Mutating an antibody against a RelE/ParE family toxin

The antibody Fv studied here covers a surface of strands, flanking helices and loops on a type II toxin-antitoxin system RelE/ParE family toxin from Methylocystis sp. MJC1. All structures and effects described are computed predictions, judged at the binding interface, and none is a measurement.

The target, possibly one domain of the full protein: MSDHKLRLFWSPESEADLLDIWGEGARRFSTEIADTHLRDIHAAANRLIEHPFLSRQRDELRPGVRSIVVYPTVLFCRVAVDAVEVVRVLDGRRDLPTVFSTES

The starting antibody: VH: QVQLKQSGAELMKPGASVKISCKATGYKSRRRQIEWVKQRPGHGLEWIGEIYMIFGFANYNEKFKGKATLTADTSSNTAYMQLSSLTSEDSAVYYCARFTGRREGFSDPIALAFWGQGTSVTVSS VL: DIQLTQSPASLSASVGETVTITCRASGNIGNAVAWYQQKQGKSPQLLVYNANKLADGVPSRFSGSGSGTQYSLKINSLQPEDFGNYYCQHIGGIPPTFGGGTKLELK

The two are predicted to dock like this:
């Protein structure tokens, strides 16, 4: 109904995740590749502010959580009435149910 | 405690540019979005834009595109706002502000809990 | 853009009185509402977030309420330090917007 852009927020945990992802990418490959991956993550998040439900429902991990893949990572978010919050950005090979079950 | 320290007051001529700094300190000061807000007497508070400190990317209120440029120096945890082509309409107090932080990744409280002291910009005629 | 209409624009009250300030949104904003206090010459300070949750250190005489498009800030038993300006804010959407403010003065 409303044609407004959703506002994008990053949780403290997701910001820490981004630093870890950048550091691993820079160490394993190059700063240029690490920067590109962060740009790709940011671009994916920005698509969600226009089209939030492009993300997949992931209620099996935690109620209200959704995801979108930015290979090799997965961006996890929640959608509110006029905002999207990125809650985590994790390597997709991790044991996701365990990661979400240890967070209260 | 998070603290936001802004640069001092500026007296400027029309047509000039000014750059305001906002340095964040404290345990939870790193890696968060910095919001910029304009306050003019009689015009209330206006959101200018925000910068993602980790990415260095900014989002702007359309009203301020072309007027304001937001940048960040992640190593010093400092955000900057440059105002260009100054006019008397730009005379205001400018604040930087930050959201509340929570330990859990699914935190709900999103509000501007930390505000800088403000930077007064006066554009002489 | 979501417009916030804040009323009253100014209000005179005595210490010990209870006052209510309202904020009406032009569209549904859920719980994405904050309230701020700003004393003269100072920065805004957060009072209420998520429409009805008190920020740390805020006295319990402050309370927020509302949903959908209508929100209120209530101050029970005013104290001398409560006089100043109050703003509501919608923090979702682009751009996020503020109400026009309410000046609370000692009568």
């Amino acid at each position: 109904m409303s044609d407004h852009k959703l506002r994008l927020f990053w949780s403290p945990e997701s910001e820490a995740d981004l630093l870890d992802i950048w550091g691993e990418g820079a160490r394993r490959f190059s700063t240029e590749i690490a920067d590109t991956h962060l740009r790709d993550i940011h671009a994916a998040a920005n698509r969600l502010i226009e089209h939030p439900f492009l993300s997949r429902q992931r209620d099996e991990l935690r109620p209200g959580v959704r995801s979108i893949v930015v290979y090799p990572t997965v961006l996890f978010c929640r959608v509110a009435v006029d905002a999207v919050e990125v809650v985590r950005v994790l390597d997709g090979r991790r044991d996701l149910p365990t990661v979400f079950s240890t967070e209260s | 405690q998070v603290q936001l320290k802004q640069s001092g007051a500026e007296l400027m001529k029309p047509g000039a540019s000014v750059k305001i700094s906002c340095k964040a300190t404290g345990y939870k000061s790193r890696r968060r979005q910095i919001e910029w807000v304009k306050q003019r007497p009689g015009h209330g508070l206006e959101w200018i834009g925000e910068i993602y400190m980790i990415f260095g990317f900014a989002n702007y209120n359309e009203k301020f595109k072309g007027k304001a440029t937001l940048t960040a120096d992640t190593s010093s945890n400092t955000a900057y706002m440059q105002l260009s082509s100054l006019t008397s309409e730009d005379s205001a107090v400018y604040y930087c502000a930050r959201f509340t932080g929570r330990r859990e990744g699914f935190s709900d409280p999103i509000a501007l809990a930390f505000w800088g002291q403000g930077t007064s910009v006066t554009v002489s005629s | 853009d979501i417009q916030l209409t804040q009323s009253p624009a100014s209000l005179s009250a005595s210490v010990g009185e209870t006052v209510t300030i309202t904020c009406r949104a032009s569209g549904n904003i859920g719980n994405a509402v904050a309230w701020y206090q700003q004393k003269q010459g100072k920065s805004p300070q957060l009072l209420v977030y998520n429409a009805n949750k008190l920020a740390d250190g805020v006295p319990s005489r402050f309370s927020g309420s509302g949903s959908g498009t209508q929100y209120s800030l209530k101050i029970n038993s005013l104290q001398p330090e409560d006089f100043g300006n109050y703003y509501c804010q919608h923090i979702g959407g682009i751009p996020p917007t503020f109400g026009g403010g309410t000046k609370l003065e000692l009568k």

Heavy- and light-chain residues carry the prefixes H: and L:, and target residues have none. Numbering is sequential along each chain, not by an antibody scheme. Each step mutates the working design, the best so far, and is compared with it.

What does H:Gly101→Ser + L:Ala32→Ser do to the starting antibody? Predicted affinity is higher, and both mutations enter the working design. In CDR-L1, L:Ala32 only grazes Asp82, whereas the serine hydroxyl hydrogen-bonds to it. In CDR-H3, H:Gly101 brushes Pro12 and the serine has no steady contact. Elsewhere, H:Arg30 gains packing on Pro12 and a salt bridge to Glu13, H:Arg31 pairs with Glu85, and L:Ile94 leaves Arg7. Neither mutation can be credited alone.

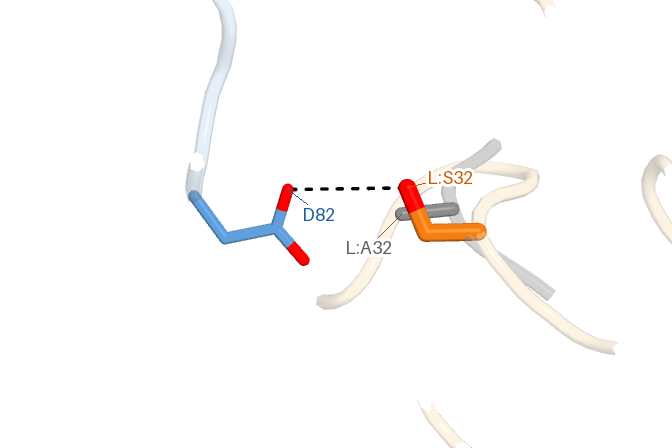
L:Ala32→Ser beside Asp82, with the old side chain gray, the new one orange and target residues blue. Dashes in these pictures mark polar contacts in a single prediction; only those that persist from model to model count as bonds in the text.

How does L:Ser32→Tyr + L:Pro96→Ala fare? Predicted affinity is about the same, so neither is kept. The tyrosine trades the Asp82 hydrogen bond for one to Glu85 and packs on Phe9, Ala80, Asp82 and Ala83. In CDR-L3, alanine loses most of the proline's contact with Arg7, and the new H:Arg30 and H:Arg31 contacts also disappear. Gains and losses may cancel.

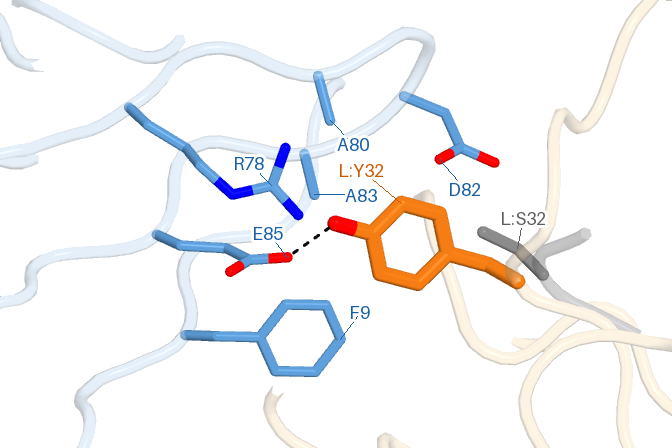
L:Ser32→Tyr with Phe9, Arg78, Ala80, Asp82, Ala83 and Glu85.

What follows from L:Ile94→Gln in CDR-L3? There is a predicted gain, and the glutamine joins the working design. Both residues pack on Lys5, but with glutamine the two backbones also hydrogen-bond, while H:Arg32 loses a backbone hydrogen bond to Glu15. A flexible, polar side chain may let the loop settle better beside this charged stretch.

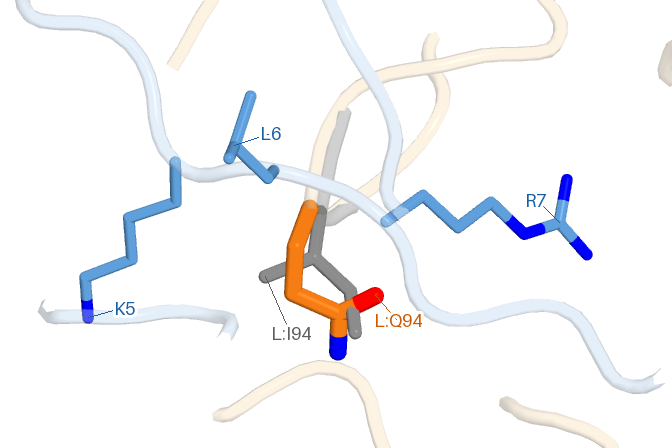
L:Ile94→Gln with Lys5, Leu6 and Arg7.

What is the effect of H:Arg30→Gln in CDR-H1? The design ranks about the same and is set aside. Arginine packs on Pro12 and forms a salt bridge with Glu13, while glutamine holds no steady contact. That charge pair seems to be worth little, as is common where water competes for both partners.

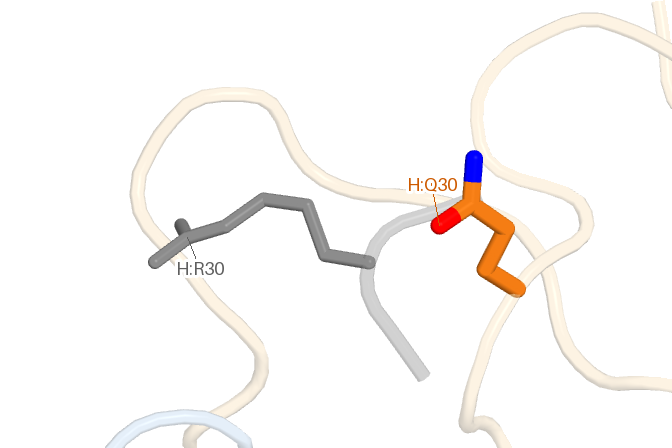
H:Arg30→Gln, with the old binder laid onto the new pose and no target residue near enough to draw.

What happens with H:Phe99→Tyr in CDR-H3? Predicted affinity is far lower, and phenylalanine stays. The tyrosine retains packing on Phe9 and adds both packing and a hydrogen bond with Arg7. However, the pose shifts: H:Arg30 and H:Arg31 lose their contacts as H:Arg32 and H:Ser101 gain others. The hydroxyl may fit only if the antibody moves, at a cost the new bond cannot repay.

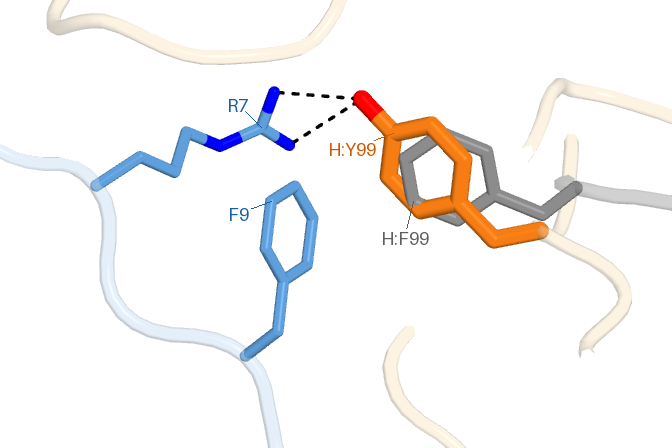
H:Phe99→Tyr with Arg7 and Phe9.

Where does H:Tyr52→Thr + L:Gly92→Asn lead? It brings a large predicted loss and is dropped. In CDR-H2, H:Tyr52 packs on Trp10 and Glu15 and hydrogen-bonds to the Trp10 backbone; the shorter threonine keeps only the Trp10 packing. In CDR-L3, asparagine packs on Asp82, which glycine hardly reaches. The pose shifts, bringing H:Lys65 near the like-charged Lys5. Losing the tyrosine is a plausible cause, but the two mutations are not separated.

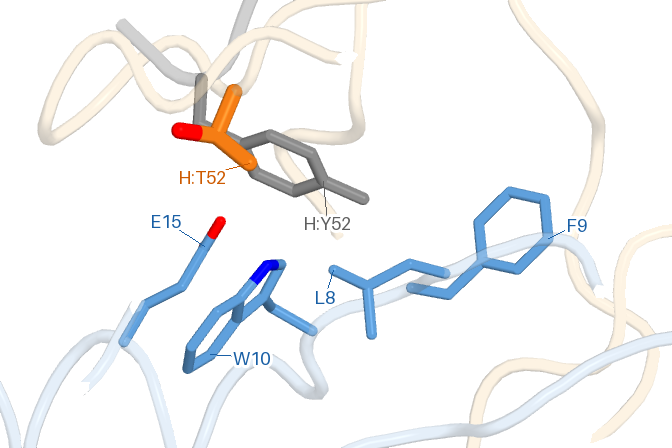
H:Tyr52→Thr with Leu8, Phe9, Trp10 and Glu15.

How about L:Ile29→Gly in CDR-L1? This is expected to be a much weaker binder, so isoleucine remains. Either residue only skims Val81 and Asp82, and direct contacts do not explain the result. The pose moves, and several heavy-chain contacts rearrange. The isoleucine may brace its own loop, which glycine would leave hollow and flexible.

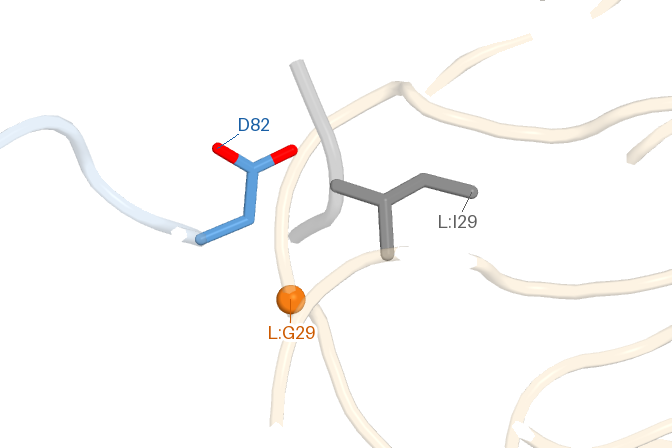
L:Ile29→Gly near Asp82.

What does L:Pro96→Thr change in CDR-L3? The predicted effect is negative, and proline is retained. Both residues pack on Arg7, but the H:Tyr52 hydrogen bond moves from the backbone of Trp10 to that of Leu8. Since alanine was tolerated in a paired step, losing the proline ring may matter less than adding a branched, polar side chain.

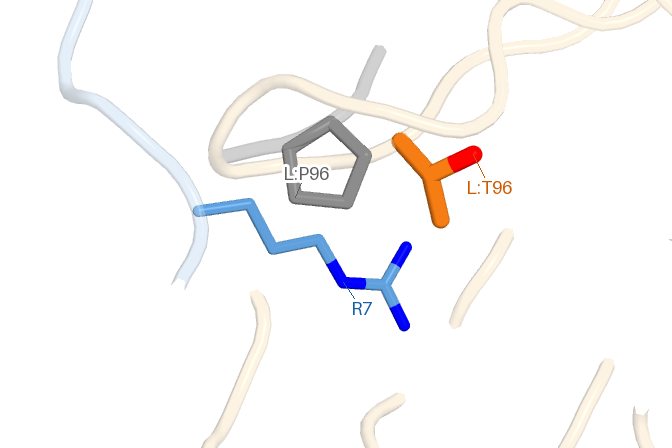
L:Pro96→Thr beside Arg7.

What comes of H:Phe55→Tyr in CDR-H2? The design ranks worse and is discarded. Phenylalanine packs on Leu18, Leu19 and Leu38, a greasy patch on the helices, while tyrosine keeps only Leu38. The H:Arg30 and H:Arg31 contacts go too. The leucine side chains offer a hydroxyl no partner, which probably turns the ring away.

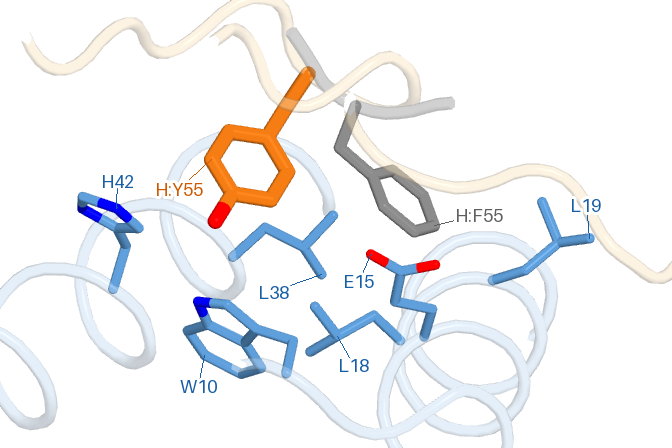
H:Phe55→Tyr with Trp10, Glu15, Leu18, Leu19, Leu38 and His42.

And H:Phe55→Ile at the same position? Predicted affinity is higher, and isoleucine is carried forward. Of the three leucines it packs only on Leu18, yet H:Asn59 gains a hydrogen bond to His42 and L:Gln94 now packs on Ile49. A smaller, fully nonpolar side chain may suit the patch while letting other parts of the antibody sit closer.

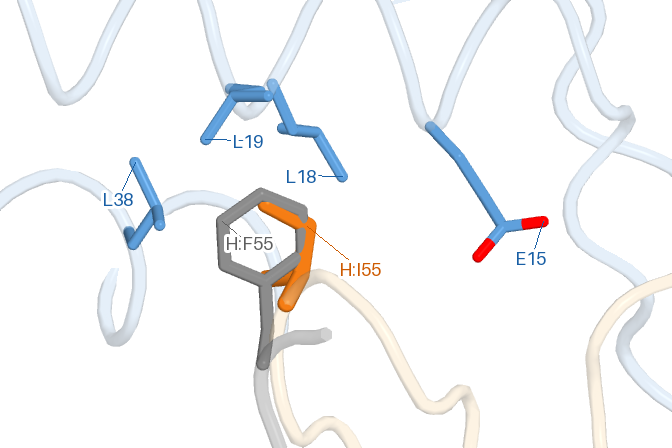
H:Phe55→Ile with Glu15, Leu18, Leu19 and Leu38.

What does H:Arg30→Thr do in CDR-H1? There is no clear predicted gain or loss, so arginine stays. Threonine gives up the Glu13 salt bridge and only brushes Pro12. As with glutamine, the result suggests that these contacts are dispensable.

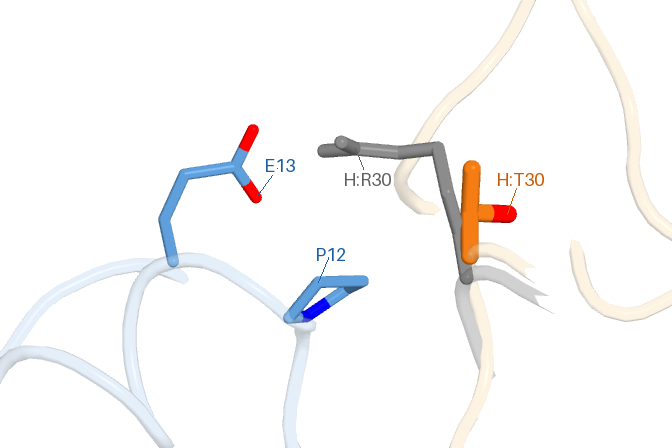
H:Arg30→Thr with Pro12 and Glu13.

How does H:Ile54→Gly turn out in CDR-H2? It ranks about level and is not adopted. The isoleucine's packing on Leu19 dwindles to a light touch, while neighboring H:Ile55 picks up Glu15. Either that compensates or the Leu19 contact contributes little.

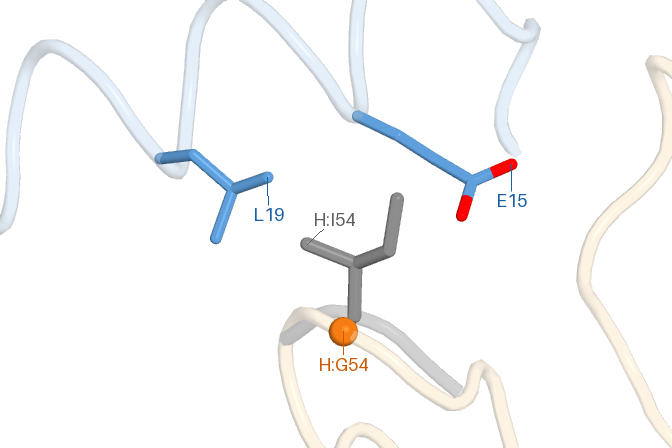
H:Ile54→Gly with Glu15 and Leu19.

What if the mutation is H:Ile54→Val? Predicted affinity is essentially unchanged, and the working design stands. Valine, one carbon shorter, only grazes Glu15 and Leu19. Taken with glycine, this suggests that firm packing on Leu19 is optional.

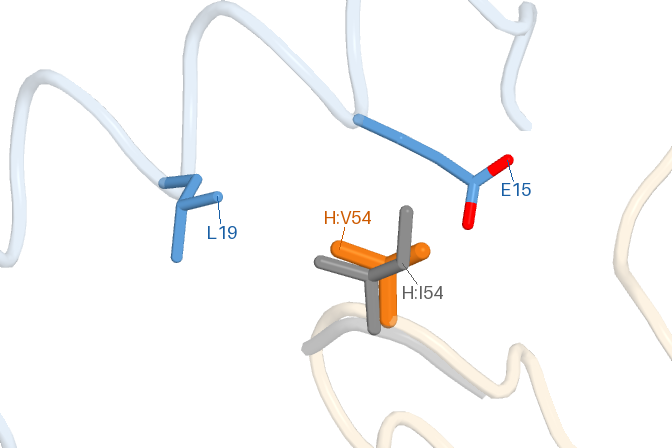
H:Ile54→Val with Glu15 and Leu19.

What results from H:Phe99→Leu + L:Gly92→Leu, one in each CDR3? The predicted effect is neutral, and neither is kept. H:Leu99 loses most of the ring's contact with Phe9, but L:Leu92 packs on Phe9, Asp82 and Ala83, where glycine made only faint contact with Arg7 and Asp82. H:Phe106 also reaches Ala83. The light chain may be supplying the nonpolar cover for Phe9 that the heavy chain gives up.

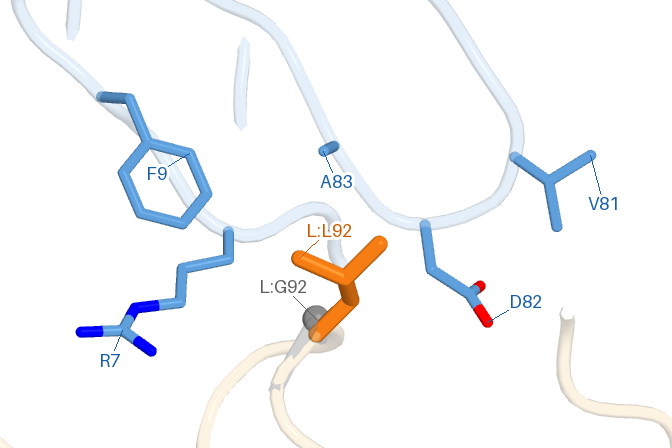
L:Gly92→Leu with Arg7, Phe9, Val81, Asp82 and Ala83.

How does L:Ile91→Trp perform in CDR-L3? It ranks far worse and is rejected. Tryptophan packs on Arg7, but the backbone hydrogen bond between L:Ile91 and Arg7 is gone. So are the H:Glu35 salt bridge to Arg7 and the L:His90 hydrogen bond and packing with Asp82. The bulky ring probably crowds a polar network worth more than the added packing.

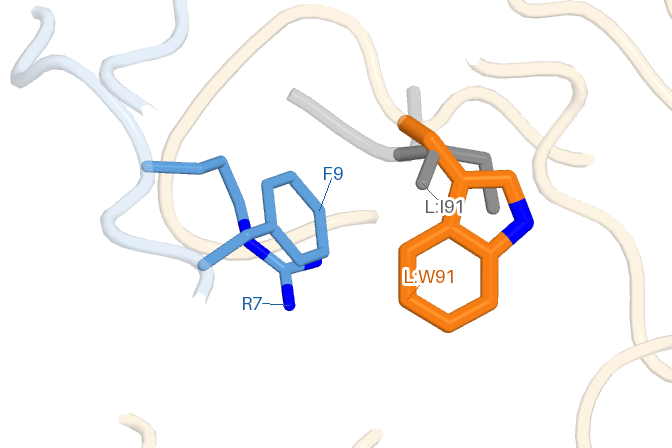
L:Ile91→Trp with Arg7 and Phe9.

What does H:Glu50→Trp + L:Gly30→Leu bring? The predicted effect is strongly negative, and both are left behind. In CDR-H2, the glutamate's salt bridge to Arg7 gives way to glancing contacts with Arg7, Leu8 and Trp10, and L:Ile91 loses its hydrogen bond to Arg7. In CDR-L1, leucine packs on Val81, which glycine only brushes. Stripping Arg7 of partners is the likelier cause, though the pair does not prove it.

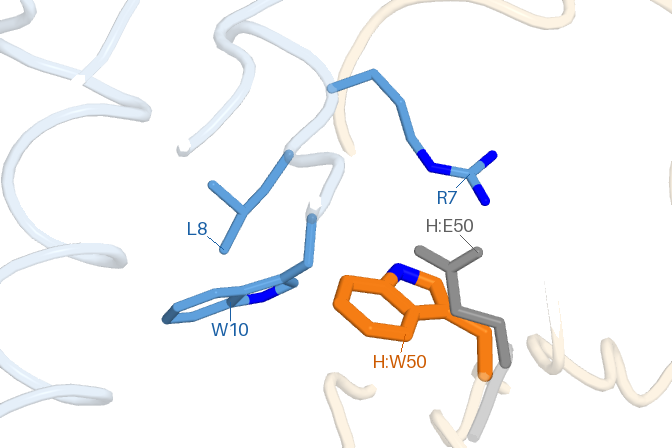
H:Glu50→Trp with Arg7, Leu8 and Trp10.

What happens with H:Tyr52→Lys + H:Phe99→Glu? Predicted affinity falls a long way, and the working design is unchanged. Lysine still packs on Trp10 but loses the backbone hydrogen bond and the Glu15 contact, while glutamate loses hold of Phe9. Charged side chains are probably poor substitutes for rings against these aromatic residues, although the blame cannot be divided.

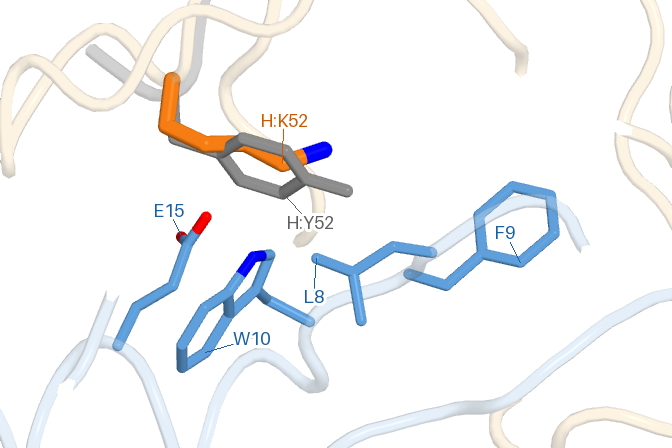
H:Tyr52→Lys with Leu8, Phe9, Trp10 and Glu15.

The best design overall carries H:Gly101→Ser + H:Phe55→Ile + L:Ala32→Ser + L:Ile94→Gln. It is expected to be a much stronger binder than the starting antibody, and its interface is modelled with confidence.

Its sequence: VH: QVQLKQSGAELMKPGASVKISCKATGYKSRRRQIEWVKQRPGHGLEWIGEIYMIIGFANYNEKFKGKATLTADTSSNTAYMQLSSLTSEDSAVYYCARFTSRREGFSDPIALAFWGQGTSVTVSS VL: DIQLTQSPASLSASVGETVTITCRASGNIGNSVAWYQQKQGKSPQLLVYNANKLADGVPSRFSGSGSGTQYSLKINSLQPEDFGNYYCQHIGGQPPTFGGGTKLELK

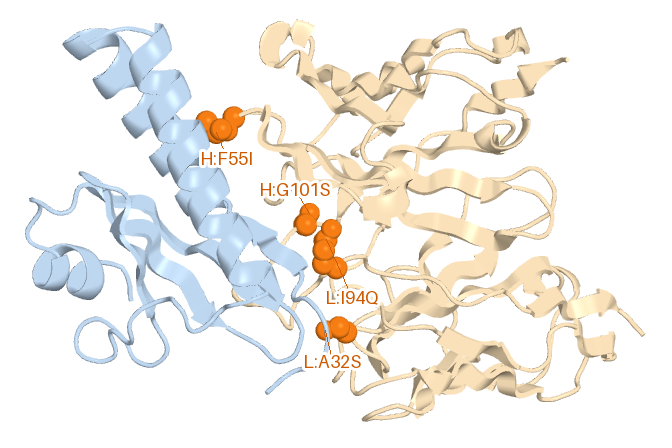
The whole final complex, with the target pale blue, the binder pale orange and side chains that differ from the start as orange spheres.

The predictions favor a binder that surrounds Arg7 with acidic partners at H:Glu35 and H:Glu50, a backbone hydrogen bond from L:Ile91 and packing from L:Pro96. Nearby, they favor glutamine at L:94 against Lys5, with L:His90 and the L:Gly93 backbone holding Asp82. The two serines help as a pair. Phe9 appears to want nonpolar cover, as from H:Phe99, and Trp10 a ring that can also hydrogen-bond to its backbone, as H:Tyr52 does. On the helices, the compact, nonpolar H:Ile55 suits Leu18, beside H:Phe57, which packs on Trp10, Leu18, Leu38 and His42 but is never varied.

H:30 and H:54 tolerate the smaller residues tried. The predictions argue against tyrosine at H:55 or H:99, threonine at L:96, glycine at L:29, and bulk that displaces the polar partners of Arg7, even when it adds contacts of its own.